Client: The target is ferrous iron transport protein A from Flavobacteriaceae.

Target sequence: MTHSTKKYISDLEEGQKAIIKDIDIDCIPLKIIELGCFPGAEVEMIQKATFNDPLYINIDGTYLSIRKEMAALIEIDNK

Starting antibody Fv, numbered sequentially along each chain: VH: QVQLVQSGAEVKKPGASVKVSCKAFGYTFTTYAIHWVRQAPGQGLEWVGWILPKKGITNYAQKFQGRVTMTRDTSISTAYMELSRLRSDDTAVYYCARLGTPDDELEIWGQGTMVTVSS VL: DIQMTQSPSSVSASVGDRVTIACRASESIYKALNWYQQRPGKAPQLLIYAASNLQSGVPSRFSGSGSGTDFTLTINSLQPEDFATYYCQQDIIVYATFGGGTKLEIK

The predicted pose of the binder on its target:
């Protein structure tokens, strides 16, 4: 069995926190970065709606509603 | 059946406050954000903000910061929007809505609440 | 903030016509673009989500296309009930931003 070496915001369970590791600036709207979504910021999964979409998250005190597909593009530290 | 039912029309003087209610039926109220959207007569849709009912977390459009307060009472599945220091250009229909749902869930809008601000 | 610009602001058309309405986002929103129809005196109703997916019960004469910043709503063979105002809306991020609307009127 192959272990995944990468995790994304979409992989967090409710109440879990992680540090944003990397973002692809070519695929991520600038507005998300302006709201604090950049490497080193802490993200918390606040809650997931039905079928895990949308996702309600907190990035360093800023609450966001984000599509599952976008959350899957934002890498977090894999412990 | 999923629906959002809003309180009735309001007539207010400039400088007053208004509080609009939005009661949810037919789904688990705490699962989704409730958005508030207004529409002045003959104008487009303007997003006011949202509330996550589970923890009462809010996010307001910059234009309304300092004048809007969104709350909820989870025991009666009801969200509230209060707008203070009203002026004539706050005259609008105020909608609550469950937005951003996946393709197998209905987006649901309340029927709207007309708020009229006149001297 | 992500700004949504609709064009045209109004369209006059006849039953049976094909109409195209454009929506542009100020930065890429991927496919996170919804279209709403609003009839006078009614709440908006979702027509299309994720740029191109028809909401349940929406007639097949409606279609959506686009990704990134440029999106289109097309109505083939207009029917009398299609005369309404149409709004685009981004839902990629917290500030649910609506376009200014396109009013579709009988010619």
């Amino acid at each position: 069995m192959t272990h995944s070496t990468k995790k994304y915001i979409s992989d967090l369970e409710e109440g879990q926190k992680a540090i944003i590791k990397d973002i692809d600036i070519d695929c991520i709207p600038l507005k998300i970065i302006e709201l604090g979504c950049f490497p080193g910021a802490e993200v918390e999964m606040i809650q997931k709606a039905t079928f895990n979409d949308p996702l309600y998250i907190n990035i360093d005190g800023t609450y966001l509603s984000i599509r599952k597909e976008m959350a899957a593009l934002i890498e977090i530290d894999n412990k | 059946q999923v629906q959002l039912v809003q309180s009735g029309a309001e007539v207010k003087k400039p400088g007053a406050s208004v509080k609009v209610s939005c009661k949810a039926f037919g789904y688990t109220f705490t699962t989704y954000a409730i958005h508030w959207v207004r529409q002045a007569p003959g104008q487009g849709l303007e997003w006011v903000g949202w509330i996550l009912p589970k923890k009462g977390i809010t996010n307001y459009a910059q234009k309304f910061q300092g004048r809007v307060t969104m709350t909820r009472d989870t025991s009666i599945s009801t969200a509230y929007m209060e707008l203070s220091r009203l002026r004539s250009d706050d005259t609008a229909v105020y909608y609550c809505a469950r937005l951003g749902t996946p393709d197998d869930e209905l987006e649901i809008w309340g029927q709207g609440t007309m708020v009229t601000v006149s001297s | 903030d992500i700004q949504m610009t609709q064009s045209p602001s109004s369209v006059s058309a006849s039953v049976g016509d094909r109409v195209t309405i454009a929506c542009r986002a100020s930065e890429s929103i991927y496919k996170a673009l919804n279209w709403y129809q609003q009839r006078p005196g009614k709440a908006p109703q979702l027509l299309i989500y994720a740029a191109s997916n028809l909401q349940s019960g929406v007639p097949s004469r409606f279609s959506g296309s686009g990704s990134g910043t440029d999106f289109t709503l097309t109505i083939n063979s207009l029917q009398p009930e299609d005369f309404a105002t149409y709004y685009c809306q981004q839902d990629i991020i917290v500030y649910a931003t609506f376009g200014g609307g396109t009013k579709l009127e009988i010619k």

Consultant: All structures and outcomes here are computed predictions, not assay measurements.

Client: The first mutant changes HC Tyr32 to Pro, HC Trp50 to Leu, LC Tyr30 to Phe and LC Tyr95 to Ala. On the target, HC Tyr32 touches Ala49 and Thr50, HC Trp50 touches Leu64, and LC Tyr95 touches Lys31. LC Tyr30 has no steady partner. Is the predicted effect on affinity positive, negative or null?

Consultant: Strongly negative. No reliable complex emerges, perhaps because three aromatic contacts go at once.

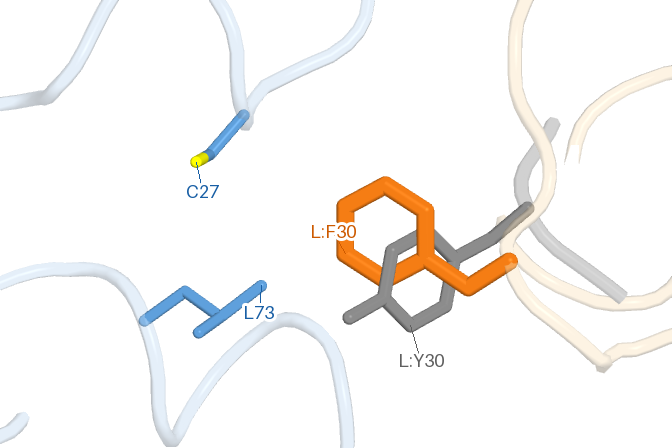
LC Tyr30 to Phe near target Cys27 and Leu73, with the old side chain gray, the new orange and target residues blue. The close-ups each come from a single predicted structure, whose polar contacts are dashed; only those that persist from model to model count as bonds in the text.

Client: I'll keep marking binder residues HC or LC, leaving target residues bare. Next come HC Lys55 to Pro, HC Pro102 to Lys, LC Ile92 to Leu and LC Tyr95 to Pro. The originals respectively touch nothing steadily, graze Asp53, meet Pro29 and Met70, and meet Lys31. Is stronger binding predicted?

Consultant: No, it appears far weaker. The new prolines may distort their loops, but there is no dependable structure to check.

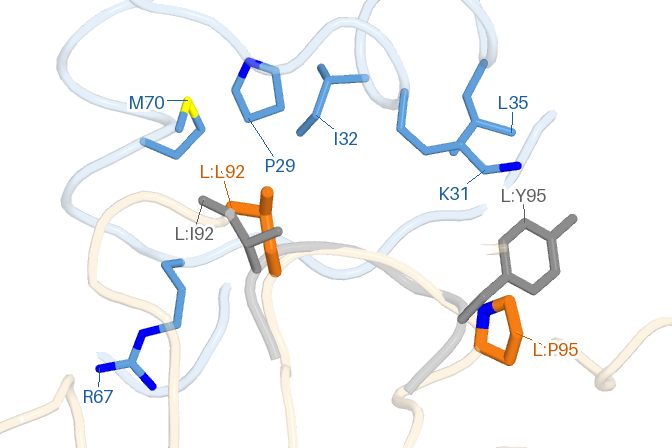
LC Ile92 to Leu and LC Tyr95 to Pro near target Pro29, Lys31 and Met70.

Client: HC Leu52 rests on Tyr56, and LC Tyr95 on Lys31. Would HC Leu52 to Phe with LC Tyr95 to Asn tighten or loosen the modelled grip?

Consultant: Loosen it greatly. The binder's placement becomes uncertain, so contacts cannot explain why.

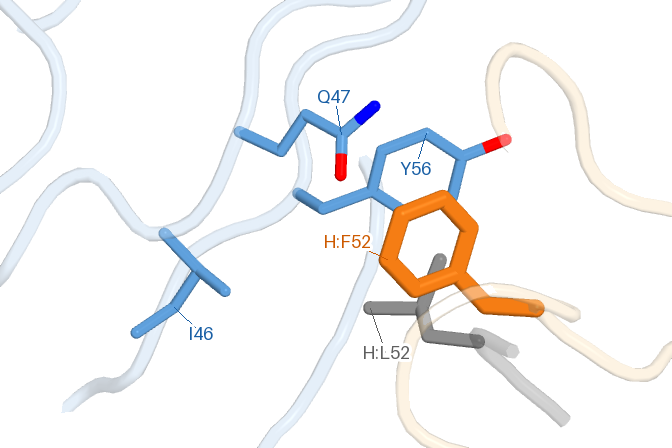
HC Leu52 to Phe near target Ile46, Gln47 and Tyr56.

Client: Following LC Tyr30 to Leu and LC Lys31 to Ser, both at positions without steady contacts, how does the binder compare with the start?

Consultant: It is predicted to bind better and becomes the working design. LC Leu30 lies against Glu69 and Met70, and LC Ser31 hydrogen-bonds to Glu69. Smaller side chains may fit this helix better, though neither mutation is tested alone.

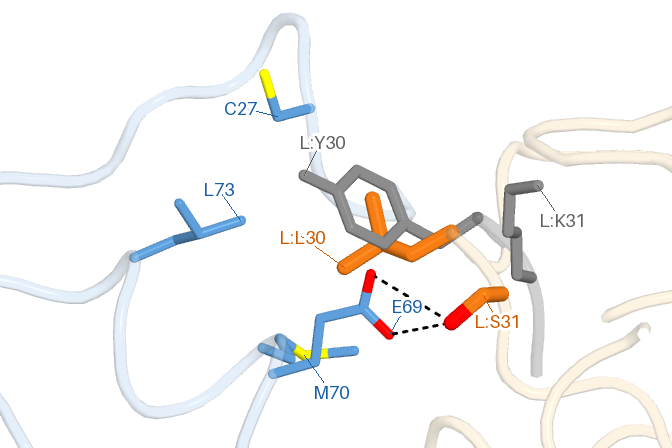
LC Tyr30 to Leu and LC Lys31 to Ser near target Glu69 and Met70.

Client: LC Ile92 now touches Met70 and Arg67, sharing a backbone hydrogen bond with the latter. If built, would LC Ile92 to Leu beat the working design?

Consultant: Probably not; they're predicted to be even, so isoleucine stays. Leucine keeps those contacts and adds Pro29, suggesting either hydrophobic shape fits.

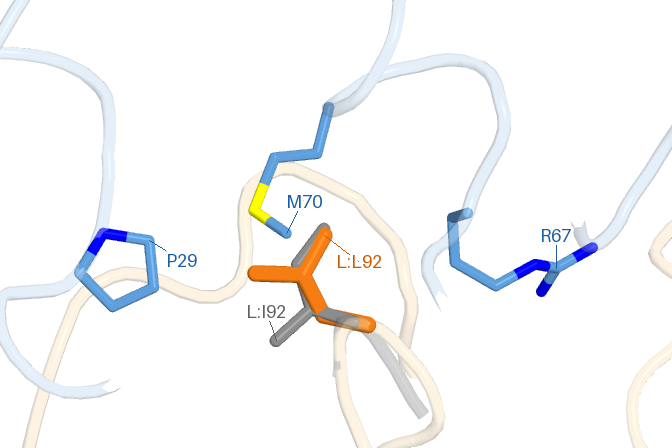
LC Ile92 to Leu near target Pro29, Arg67 and Met70.

Client: LC Ile93 nestles against Lys31, Ile32, Ile66 and Met70, while LC Tyr95 touches Lys31. Do LC Ile93 to Leu and LC Tyr95 to Ser make a stronger or weaker binder?

Consultant: A weaker one, by prediction. LC Leu93 misses Ile66 and Met70, LC Ser95 has no steady partner, and LC Ser31 loses its bond to Glu69. Reduced packing is a plausible cause.

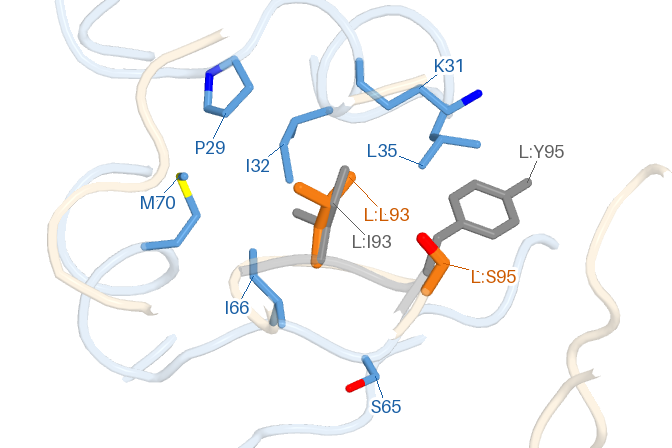
LC Ile93 to Leu and LC Tyr95 to Ser near target Lys31, Ile32, Ile66 and Met70.

Client: In that same pocket, is the expected effect of LC Ile93 to Asp alone positive, negative or null?

Consultant: Negative. Aspartate retains only Lys31. A short, charged side chain probably suits this largely hydrophobic patch poorly, even beside a lysine.

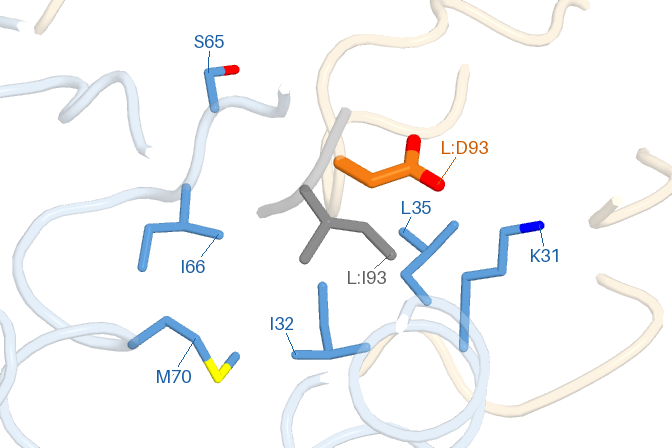
LC Ile93 to Asp near target Lys31, Ile32, Ile66 and Met70.

Client: Take HC Tyr32 to Ser, HC Pro102 to Glu, HC Asp103 to Tyr and LC Ser31 to Asp. Their present partners are, respectively, Thr50, both Asp53 and Arg67, Phe51, and Glu69. Is this mutant predicted to bind more strongly?

Consultant: No, more weakly. HC Tyr103 keeps Phe51, but HC Ser32 only grazes Gln47, and HC Glu102 only Arg67. LC Asp31 trades a hydrogen bond for likely repulsion from Glu69.

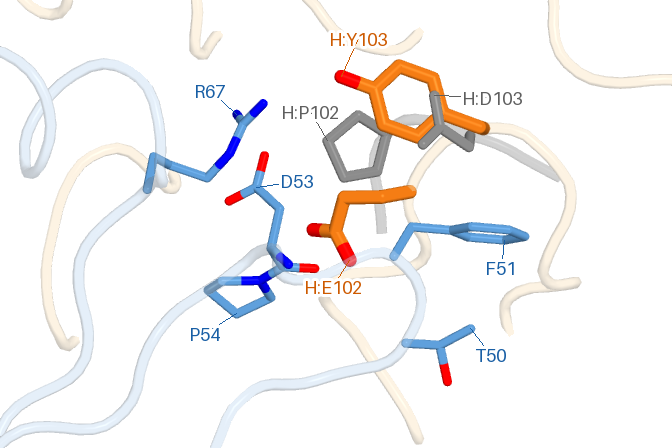
HC Pro102 to Glu and HC Asp103 to Tyr near target Phe51, Asp53 and Arg67.

Client: Now LC Ser31 to Asn, LC Ile92 to Leu, LC Val94 to Ala and LC Tyr95 to Pro. The originals contact Glu69, Arg67 with Met70, Leu64 with Ser65, and Lys31. Would the modelled grip tighten or loosen?

Consultant: Loosen sharply. LC Asn31 hardly reaches Glu69, LC Ala94 keeps its backbone bond to Ser65 but loses Leu64, and LC Pro95 loses Lys31. Since LC Leu92 is neutral alone, the cost probably lies among those three.

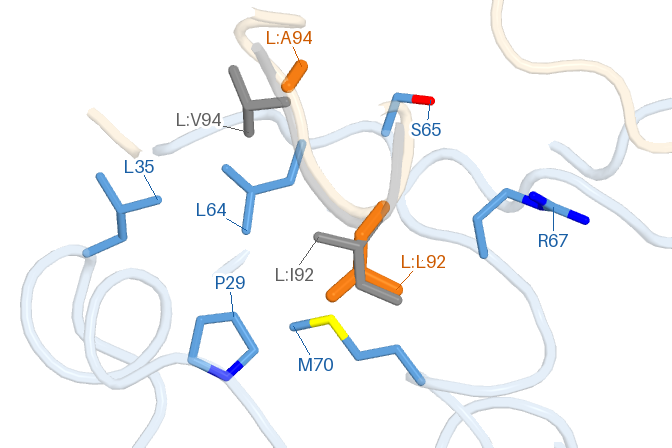
LC Ile92 to Leu and LC Val94 to Ala near target Leu64, Ser65 and Arg67.

Client: HC Leu52 touches Tyr56, and HC Asn59 hydrogen-bonds to Tyr63's backbone. After HC Leu52 to Tyr and HC Asn59 to Met, how does binding compare?

Consultant: It is predicted to be far worse. Both contacts vanish, as do hydrogen bonds to Gln47, and HC Met59 meets Leu35 instead. The heavy chain seems to shift along the target.

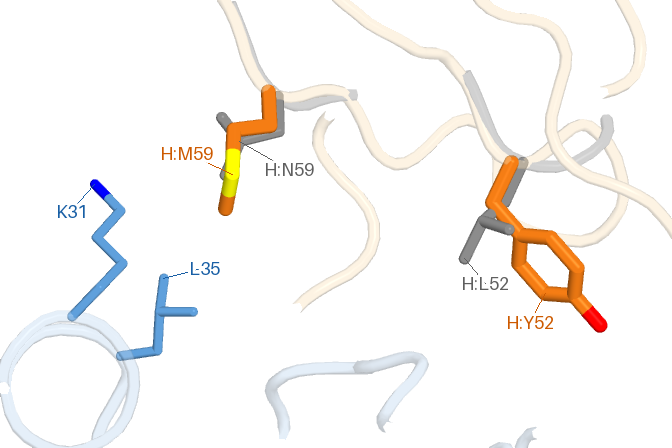
HC Leu52 to Tyr and HC Asn59 to Met with target Lys31 and Leu35, the old binder overlaid on the new pose.

Client: HC Thr101 touches Asp53, and LC Ile92 touches Arg67 and Met70. Would HC Thr101 to Val with LC Ile92 to Leu beat the working design?

Consultant: Probably not; a tie is predicted, so neither is kept. Both positions retain their partners, plausibly because the sizes barely change.

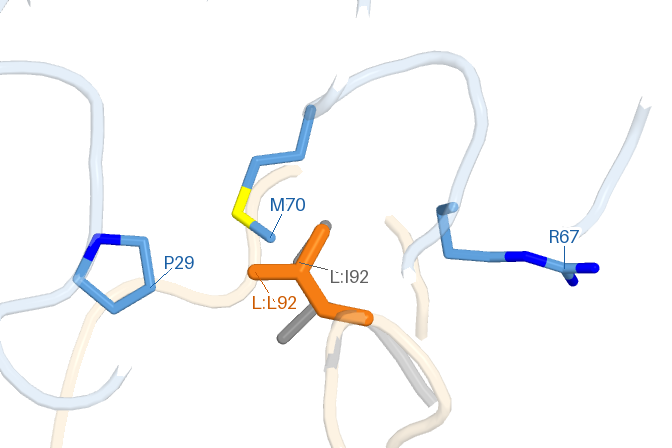
LC Ile92 to Leu beside target Pro29, Arg67 and Met70.

Client: LC Ser28 just brushes Cys27 and Pro29. Does LC Ser28 to Ile give a stronger or weaker binder?

Consultant: A stronger one in the prediction, and it joins the working design. The isoleucine settles against target Cys27, Ile28 and Pro29, probably burying more nonpolar surface on that loop.

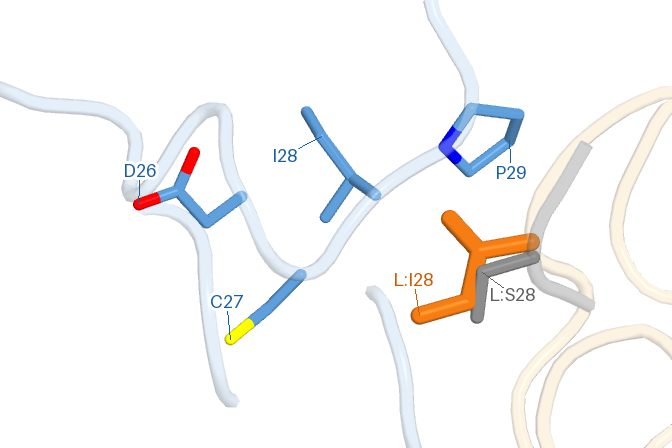
LC Ser28 to Ile near target Cys27, Ile28 and Pro29.

Client: Consider HC Thr30 to Arg, HC Leu52 to Val, LC Glu27 to Asp and LC Tyr95 to Asn. In order, the originals bond to Gln47, touch Tyr56, bond to the Leu30 and Lys31 backbones, and skim Pro54, Ser65 and Arg67. Is the computed effect positive, negative or null?

Consultant: Negative. HC Val52 and LC Asp27 preserve their contacts, whereas HC Arg30 and LC Asn95 hold none steadily. Those losses may outweigh new contacts with Ile46 and Gln47 elsewhere.

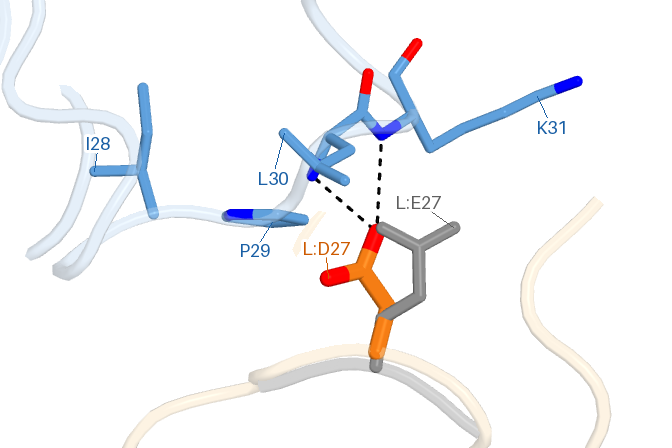
LC Glu27 to Asp near target Pro29, Leu30 and Lys31.

Client: Next are HC Ala33 to Trp, HC Ile57 to Val, LC Asp91 to Tyr and LC Tyr95 to Asp. The first two touch Tyr56 and Tyr63 respectively, LC Asp91 forms a salt bridge with Arg67, and LC Tyr95 makes those glancing contacts. Is stronger binding predicted?

Consultant: No, much weaker, with no trustworthy complex. Crowding at Tyr56 and losing the salt bridge are possible causes.

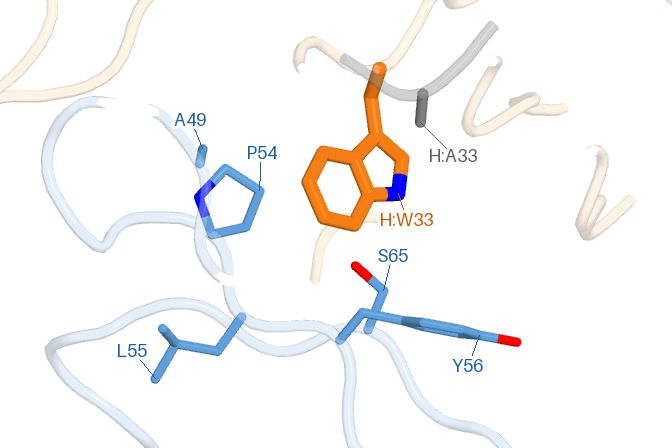
HC Ala33 to Trp near target Pro54, Tyr56 and Ser65.

Client: What about HC Leu99 to Glu, HC Gly100 to Leu, HC Pro102 to Tyr and LC Val94 to Ser? The first two lack steady partners, HC Pro102 touches Asp53, and LC Val94 pairs backbones with Ser65. Would the modelled grip tighten or loosen?

Consultant: Tighten, and all four carry forward. HC Glu99 meets Pro54, HC Leu100's backbone bonds to Arg67, and HC Tyr102 leans on that arginine. LC Ser94 adds a second hydrogen bond to Ser65's backbone. Any of these could contribute.

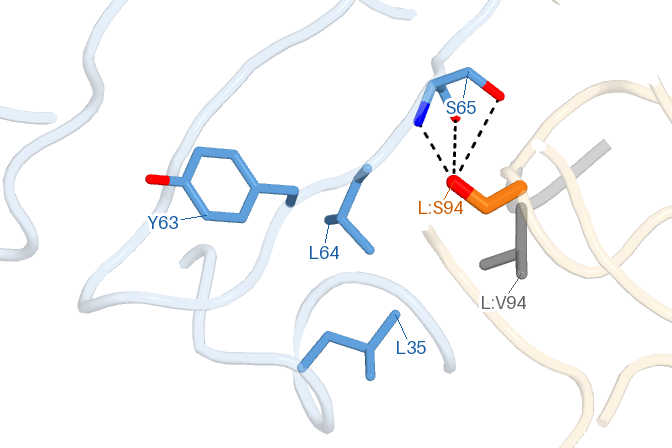
LC Val94 to Ser near target Leu64 and Ser65.

Client: HC Trp50 spans Tyr56, Tyr63, Leu64 and Ser65, and LC Ser94 has those two bonds. Following HC Trp50 to Val and LC Ser94 to Leu, how does the binder compare?

Consultant: It is expected to bind worse. HC Val50 loses steady contact, while LC Leu94 gains Leu64 but drops the extra bond. Valine is probably too small to replace the broad ring.

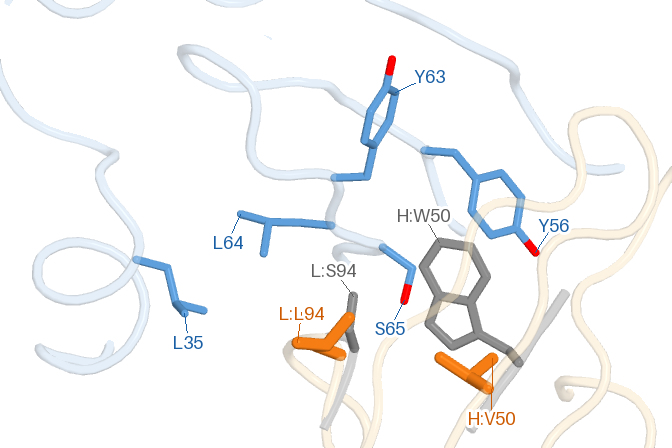
LC Ser94 to Leu and HC Trp50 to Val near target Tyr56, Tyr63, Leu64 and Ser65.

Client: Which design comes out best?

Consultant: The one carrying HC Glu99, HC Leu100, HC Tyr102, LC Ile28, LC Leu30, LC Ser31 and LC Ser94. It is predicted to bind far better than the start, with a confidently modelled interface, although LC Ile28 no longer shows steady contact there.

Its sequence: VH: QVQLVQSGAEVKKPGASVKVSCKAFGYTFTTYAIHWVRQAPGQGLEWVGWILPKKGITNYAQKFQGRVTMTRDTSISTAYMELSRLRSDDTAVYYCARELTYDDELEIWGQGTMVTVSS VL: DIQMTQSPSSVSASVGDRVTIACRASEIILSALNWYQQRPGKAPQLLIYAASNLQSGVPSRFSGSGSGTDFTLTINSLQPEDFATYYCQQDIISYATFGGGTKLEIK

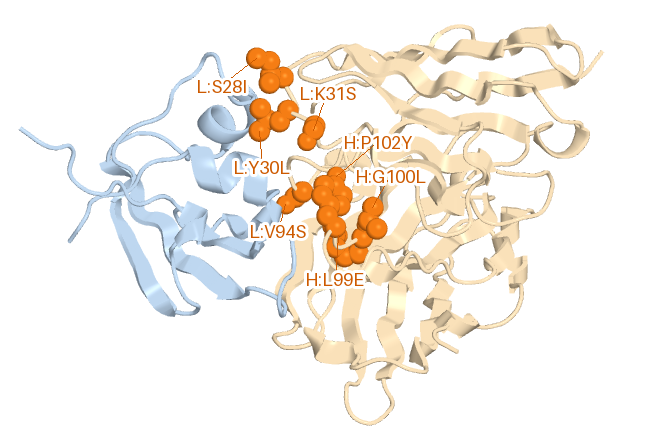
The final complex, with the target pale blue, the binder pale orange and mutated side chains as orange spheres.

Client: So what does this target want?

Consultant: The predictions favor hydrophobic side chains around Pro29, Ile32 and Met70: isoleucine at LC 28 and LC 93, leucine at LC 30, and either at LC 92. Along the strands, they favor aromatic HC Trp50, compact HC Ala33 and aliphatic HC Leu52 against Tyr56, with HC Asn59 and LC Ser94 bonding to the target's backbone. Acidic LC Asp91 suits Arg67, and small, neutral LC Ser31 suits Glu69.

They discourage aspartate at LC 93 or LC 31, and bulky rings at HC 33 or HC 52. Every mutant replacing LC Tyr95 also falls behind, though it never changes alone. Only the preferences at LC 28, LC 92 and LC 93 have support from single mutations; the rest are inferred from combinations.